The target was an ABM domain-containing protein, with this sequence: MTVTVVAVLTAKVGRAGELIDAFEKVSPLVHAEEGCETYAAHRERDGDAVVMFERWATAAALDAHATGEPLARLNELIADVLVRPYDVWFLDAVPLGDEQKGRVPGGRR

Its binding site combined a helical stretch from Asp63 to Ala79, a loop carrying Leu82, Pro85 and Tyr86, and a strand carrying Val88 and Phe90.

The starting minibinder had 71 residues: MNPAERVMIFQAELLDEEELEEALRELGRLYEEAAAAGDEEGARRAALFYKHHLKVLEKKKRRRERRRRRR

Backbone model:
């Protein structure tokens, strides 16, 4: 069963670009991890937050990501940039309406 | 698992040594609860994250000891 993740990372004032730089470095590595279907950074308009939308094929794939080197590297790169530990939600999709528009998109390959 | 516990287990590298020791105590509690309930998957997950947090803690301790020796 897939797991959807939302993470909200808040940078110190004016430093959101450093969060984006860190995600640029690790995203290709995360995308190569088994079971990664979506790992997509979004920057808050007119603010210092970065919001991640993620989709993982299974809870086991998410656990492997959570204990893997790419995330460890990300966390080390951003430790000084964050105003606080980032927020994470682990979610089950509730597909409603249109089959594509009612789901968080992701690769199924 | 409550939201604070979820944040702790996905951000091990951001925790200091005291916070890591607290996370290890919580993960140990979760393991014991899962084992007592016959929840094999819960026990497996708790053990996995316990091992990860322990590795991170040991790495921080070694780094601290190297800095002390250089002084």
């Amino acid at each position: 069963m897939t797991v959807t993740v939302v993470a909200v990372l808040t940078a110190k004032v004016g430093r959101a670009g450093e969060l984006i730089d860190a995600f640029e470095k690790v995203s290709p590595l995360v995308h190569a991890e088994e079971g990664c279907e979506t790992y997509a950074a979004h920057r808050e308009r007119d603010g210092d937050a970065v919001v991640m939308f993620e989709r993982w094929a299974t809870a086991a794939a998410l656990d492997a990501h959570a204990t893997g080197e790419p995330l460890a590297r990300l966390n080390e790169l951003i430790a000084d940039v964050l105003v606080r530990p980032y927020d994470v939600w682990f979610l089950d999709a509730v597909p409603l309406g249109d089959e594509q528009k009612g789901r968080v998109p992701g690769g199924r390959r | 698992m409550n939201p604070a516990e979820r944040v702790m287990i996905f951000q091990a590298e951001l925790l200091d040594e005291e916070e890591l020791e607290e996370a290890l105590r919580e993960l140990g509690r979760l393991y014991e609860e899962a084992a007592a309930a016959g929840d094999e998957e819960g026990a497996r997950r708790a053990a996995l994250f316990y091992k990860h947090h322990l590795k991170v803690l040991e790495k921080k301790k070694r780094r601290r000891e190297r800095r002390r020796r250089r002084r």

It met the site with its first helix, the following loop and its third helix. All structures and binding outcomes were computed, and none was checked by experiment. Each design was compared with its parent, the best design up to that point, and all mutations were in the binder.

His53Ser changed a third-helix residue that had no steady contact with the target. The predicted result was an improvement in binding, and this design became the parent. Serine made no steady contact either, so the effect was probably indirect: among other shifts, binder Ile9 came to rest against target Phe90.

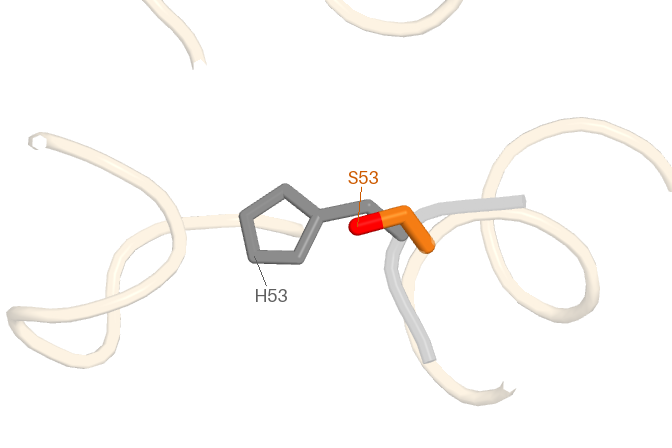
His53Ser, with the old side chain gray and the new one orange; target residues, blue in other close-ups, are too distant to appear. Only one of the repeated predictions is pictured each time, with dashes for its possible hydrogen bonds; a bond that most other predictions lack is treated as absent in the text.

Phe10Asn/Phe49Glu replaced two aromatic residues. In the loop, Phe10 lay against target Leu62, His65, Ala66, Leu71 and Phe90, while Phe49 in the third helix covered target Ala66 and Thr67. Predicted recognition of the target was far poorer, and the parent stayed. No reliable bound structure emerged. Placing polar groups on largely nonpolar surface was a plausible cause, though neither mutation could be blamed alone.

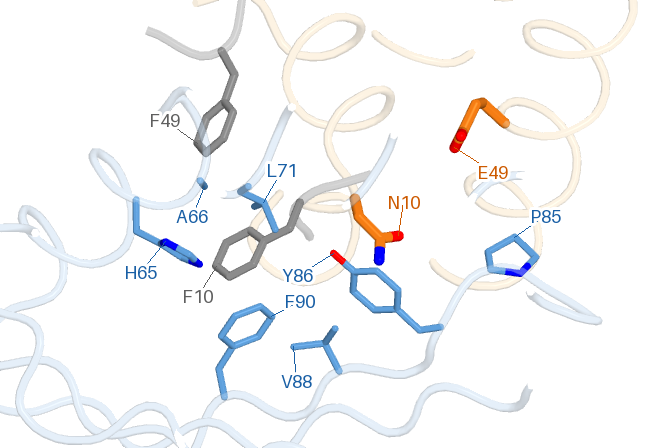
Phe10Asn/Phe49Glu, with target residues including Ala66, Leu71 and Phe90.

Leu48Ala/Ser53Thr altered the third helix, where Leu48 leaned on target Asp63 and Thr67 and Ser53 had no lasting target partner. This design was predicted to bind worse than the parent and was dropped. Ala48 only grazed target Thr67, and Thr53 stayed out of the interface. Lost packing at position 48 may have been responsible, but was not isolated.

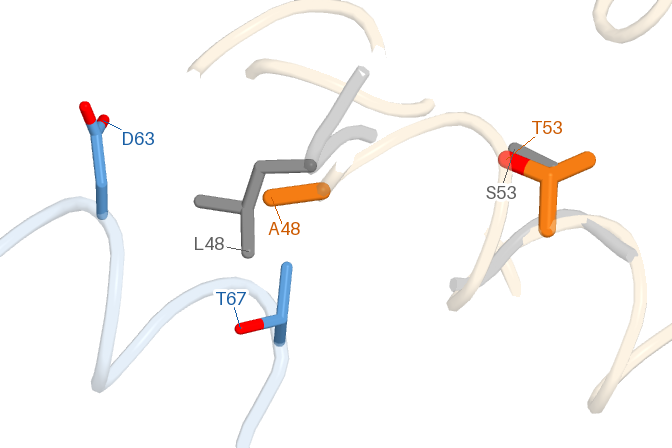
Leu48Ala/Ser53Thr, with target Asp63 and Thr67.

Phe10Met exchanged the loop's ring, seated between the target's helical stretch and Phe90, for a flexible chain. Computed affinity rose, and the mutation was carried forward. Methionine touched target Ala66, Leu71 and Val88, and its backbone kept the hydrogen bonds to target Asn75 and Tyr86. A slimmer side chain may have let the loop settle more comfortably.

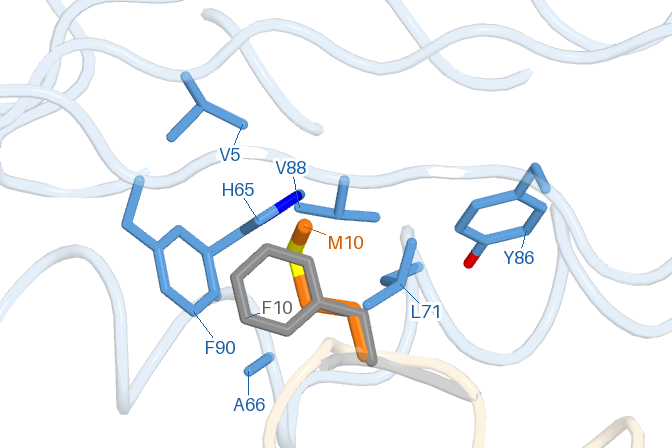
Phe10Met, with target residues including Ala66, Leu71 and Val88.

Arg68Glu reversed a charge near the binder's C-terminus, where arginine made no steady target contact. Affinity was estimated to be close to that of the parent, which was retained. Glutamate also lay away from the target, probably explaining the indifference to charge.

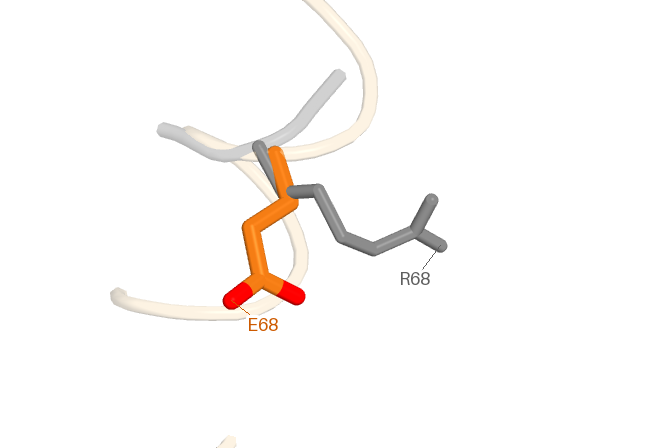
Arg68Glu, with no target residue near enough to be drawn.

Leu48Phe/Arg63Gln changed the leucine on target Asp63 and Thr67 and a third-helix arginine that formed a salt bridge with target Glu76. Modelling indicated a far poorer binder, and the parent stayed. Phe48 touched the same residues as leucine had, while Gln63 lost the bridge. Extra bulk, the missing charge or both could have mattered.

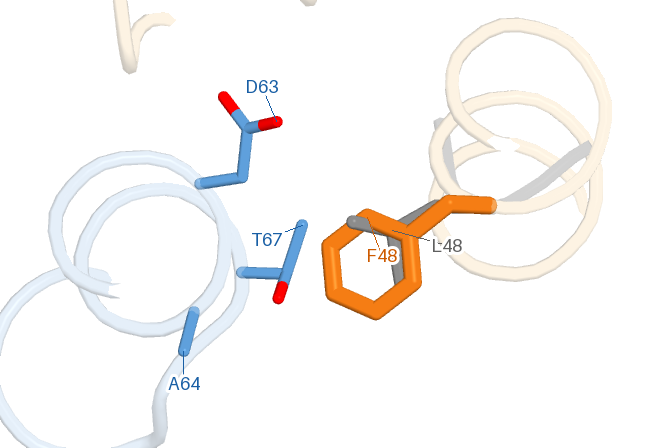
Leu48Phe, with target Asp63, Ala64 and Thr67.

Gln11Gly/Arg63His replaced the same arginine along with a loop glutamine that lay against target Tyr86 and hydrogen-bonded to its backbone. The predicted result was a large loss of binding, so neither mutation was kept. Gly11 merely brushed target Asn75, His63 made no bridge, and binder Met10 lost touch with target Ala66 and Leu71. The glutamine may have braced the loop, although its share of the loss was unresolved.

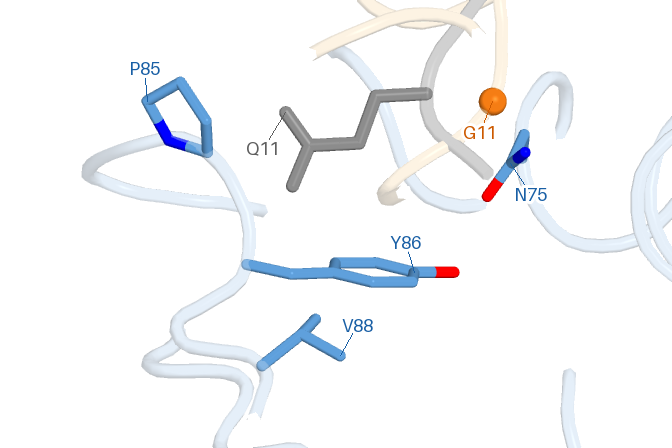
Gln11Gly, with target Asn75, Pro85, Tyr86 and Val88.

Met10Tyr replaced the methionine resting on target Ala66, Leu71 and Val88. Modelled recognition of the target was poorer, and methionine stayed. Tyrosine reached further, touching target Val5, Leu62 and His65 among others and hydrogen-bonding to target Glu54. The cost of accommodating the ring and burying its hydroxyl may have outweighed those contacts.

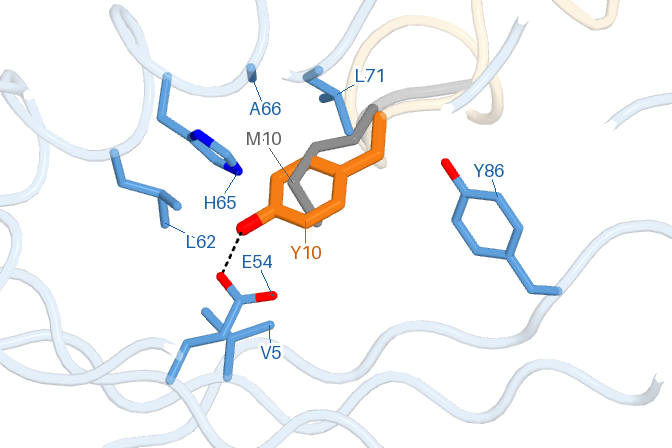
Met10Tyr, with target residues including Val5, Glu54 and Leu62.

Phe49His changed the ring that now covered target Asp63, Ala66 and Thr67. Next to the parent, this design was predicted to bind worse, and it was set aside. Histidine only skimmed target Ala66 and Thr67, suggesting that this patch suited a larger, less polar ring.

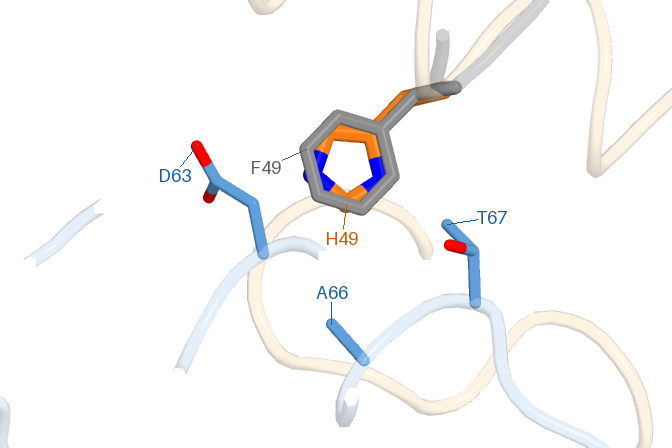
Phe49His, with target Asp63, Ala66 and Thr67.

Met10Phe/Leu48Arg exchanged the methionine on target Ala66, Leu71 and Val88 and the leucine on target Asp63 and Thr67. Computed affinity fell, leaving the parent in place. Phe10 made broad contact, and Arg48 kept leucine's partners while adding a hydrogen bond to target Thr67. The contacts did not explain the decline, though it agreed with the earlier preference for methionine over phenylalanine. The arginine's own effect remained unknown.

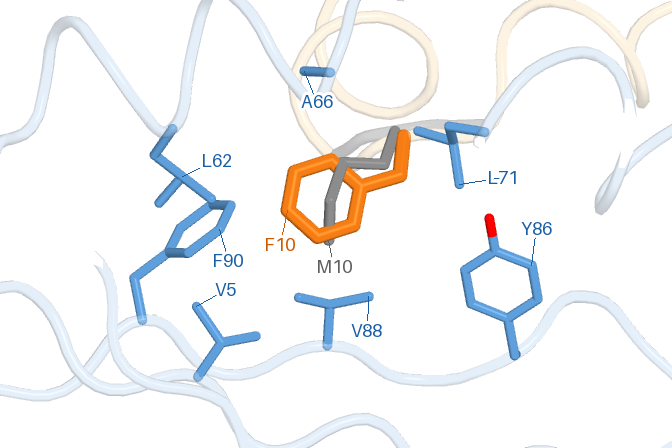
Met10Phe, with target residues including Leu62, Leu71 and Phe90.

Leu14Thr altered a loop residue nestled against target Asn75, Ala79 and Tyr86. Affinity was estimated to be far lower than the parent's, and leucine was kept. Threonine retained only a glancing contact with target Asn75, and was probably too short and polar to fill the space.

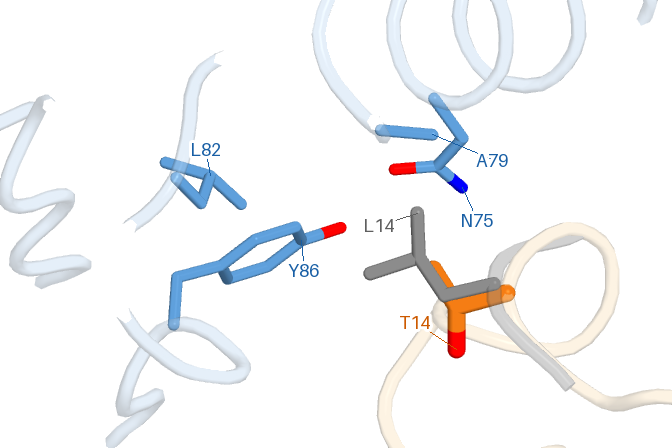
Leu14Thr, with target Asn75, Ala79, Leu82 and Tyr86.

His52Ser replaced a third-helix histidine that rested on target Thr67. The prediction was for a much poorer binder, and the parent stayed. The design could not be placed reliably on the target, perhaps because serine lacked the ring's reach and packing surface.

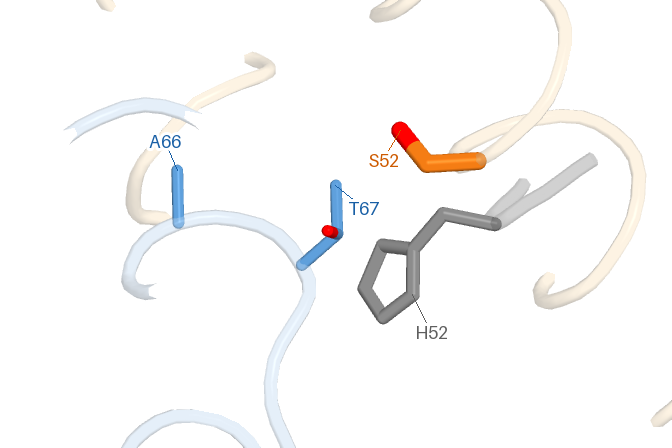
His52Ser, with target Ala66 and Thr67.

Met8Tyr/Met10Gly changed a first-helix methionine that grazed target Phe90 and the loop methionine on target Ala66, Leu71 and Val88. The predicted result was better binding, and this design became the parent. Tyr8 lightly touched target Ala66 and Phe90. Gly10 kept only the backbone hydrogen bond to target Asn75. Glycine may have relaxed the loop, but the contacts did not account for the gain, and neither mutation could take sole credit.

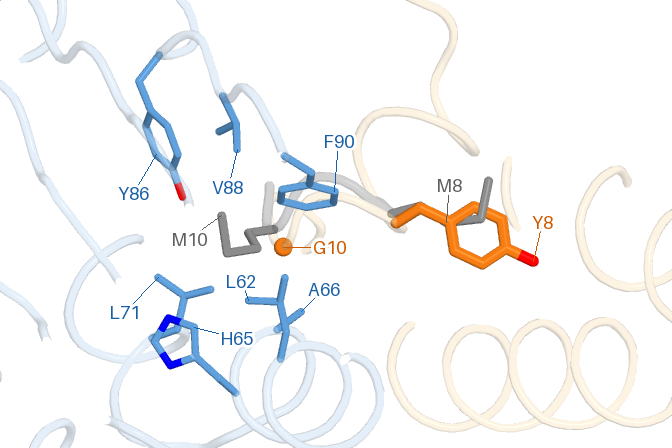
Met8Tyr/Met10Gly, with target residues including Ala66, Leu71 and Phe90.

Arg45Asn replaced a third-helix arginine that lay against target Asp63 and formed a salt bridge with it. Predicted recognition was far poorer, so arginine stayed. No dependable bound arrangement was found. Short, neutral asparagine presumably could not replace the charge pairing.

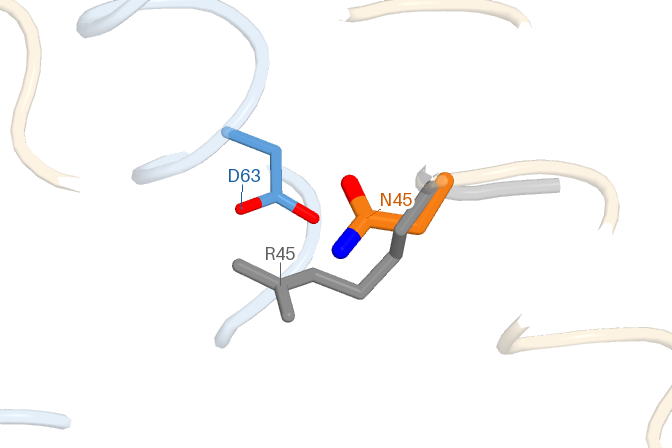
Arg45Asn laid onto the parent's pose, with target Asp63.

Lys59Leu changed a third-helix lysine that was salt-bridged to target Glu76. The design was expected to bind about as well as the parent, which was retained. Leucine made no steady target contact, so this bridge seemed dispensable, possibly because binder Arg63 also paired with that glutamate.

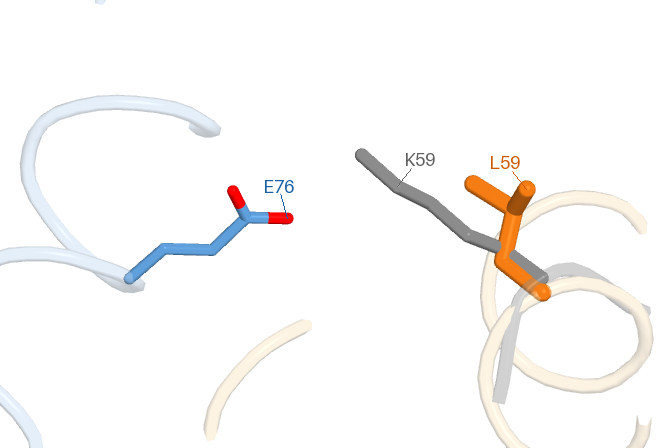
Lys59Leu, with target Glu76.

His52Thr replaced the histidine that, in this parent, both touched target Thr67 and hydrogen-bonded to its backbone. Computed affinity dropped sharply, and histidine was kept. As with serine, no reliable complex emerged, suggesting that a short hydroxyl side chain could not stand in for the ring.

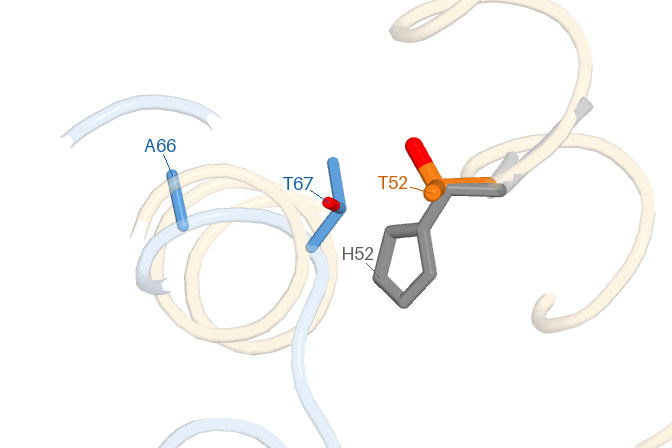
His52Thr laid onto the parent's pose, with target Ala66 and Thr67.

Gly10Phe changed the loop glycine whose backbone bonded to target Asn75. Affinity was estimated to be lower than the parent's, and glycine stayed. Phenylalanine met target Leu62, Ala66, Leu71 and Phe90 and restored the backbone bond to target Tyr86. Added contact again failed to help, consistent with a ring here crowding the site or straining the loop.

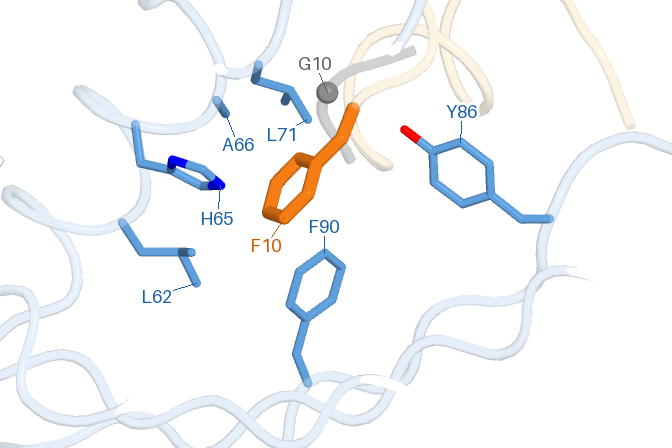
Gly10Phe, with target residues including Leu62, Ala66, Leu71 and Phe90.

Arg63Lys swapped the arginine paired with target Glu76 for another positive residue. Modelling put the design on par with the parent, which stayed. Lysine formed no lasting bridge, suggesting that this particular pairing mattered little, at least while the charge remained.

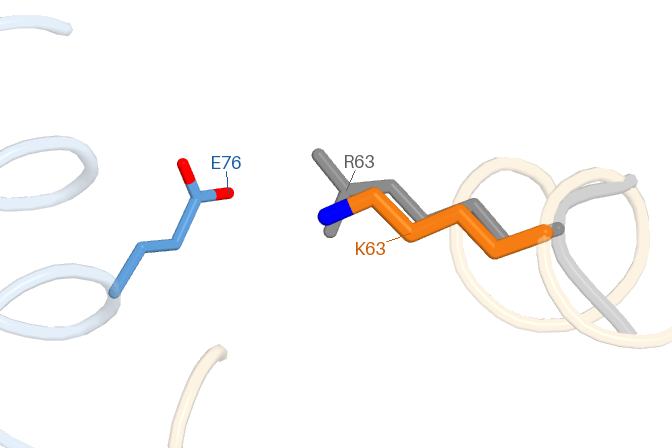
Arg63Lys, with target Glu76.

The best design overall differed from the start by Met8Tyr/Phe10Gly/His53Ser. It was predicted to bind far better than the start, with a confidently modelled interface. Its sequence was: MNPAERVYIGQAELLDEEELEEALRELGRLYEEAAAAGDEEGARRAALFYKHSLKVLEKKKRRRERRRRRR

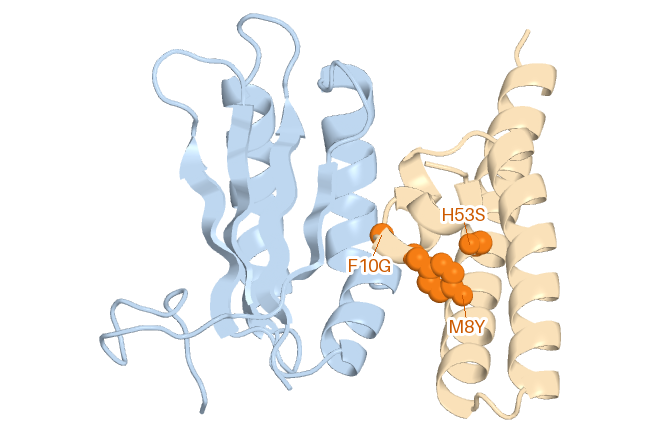
The whole final complex, with the target pale blue, the binder pale orange and the side chains that differ from the start as orange spheres.

Taken together, the predictions favored a binder that held the target with both its third helix and its loop. On the helix, they favored long, positive Arg45 against target Asp63, hydrophobic Phe49 over target Ala66 and Thr67, and the His52 ring at target Thr67. Leucine was the safest choice at binder position 48, although it was only ever changed alongside another residue. In the loop, they favored hydrophobic Leu14 against target Asn75, Ala79 and Tyr86, and probably Gln11 for its hydrogen bond to the target backbone. Smaller replacements at these helix and loop positions were best avoided.

At binder position 10, the predictions instead disfavored aromatic rings despite their extensive contacts, preferring methionine or, alongside Tyr8, glycine. They also preferred serine to histidine at position 53, outside the interface. Binder position 68 tolerated a charge reversal, and either salt bridge to target Glu76 could be lost singly, through Lys59Leu or Arg63Lys, at little predicted cost.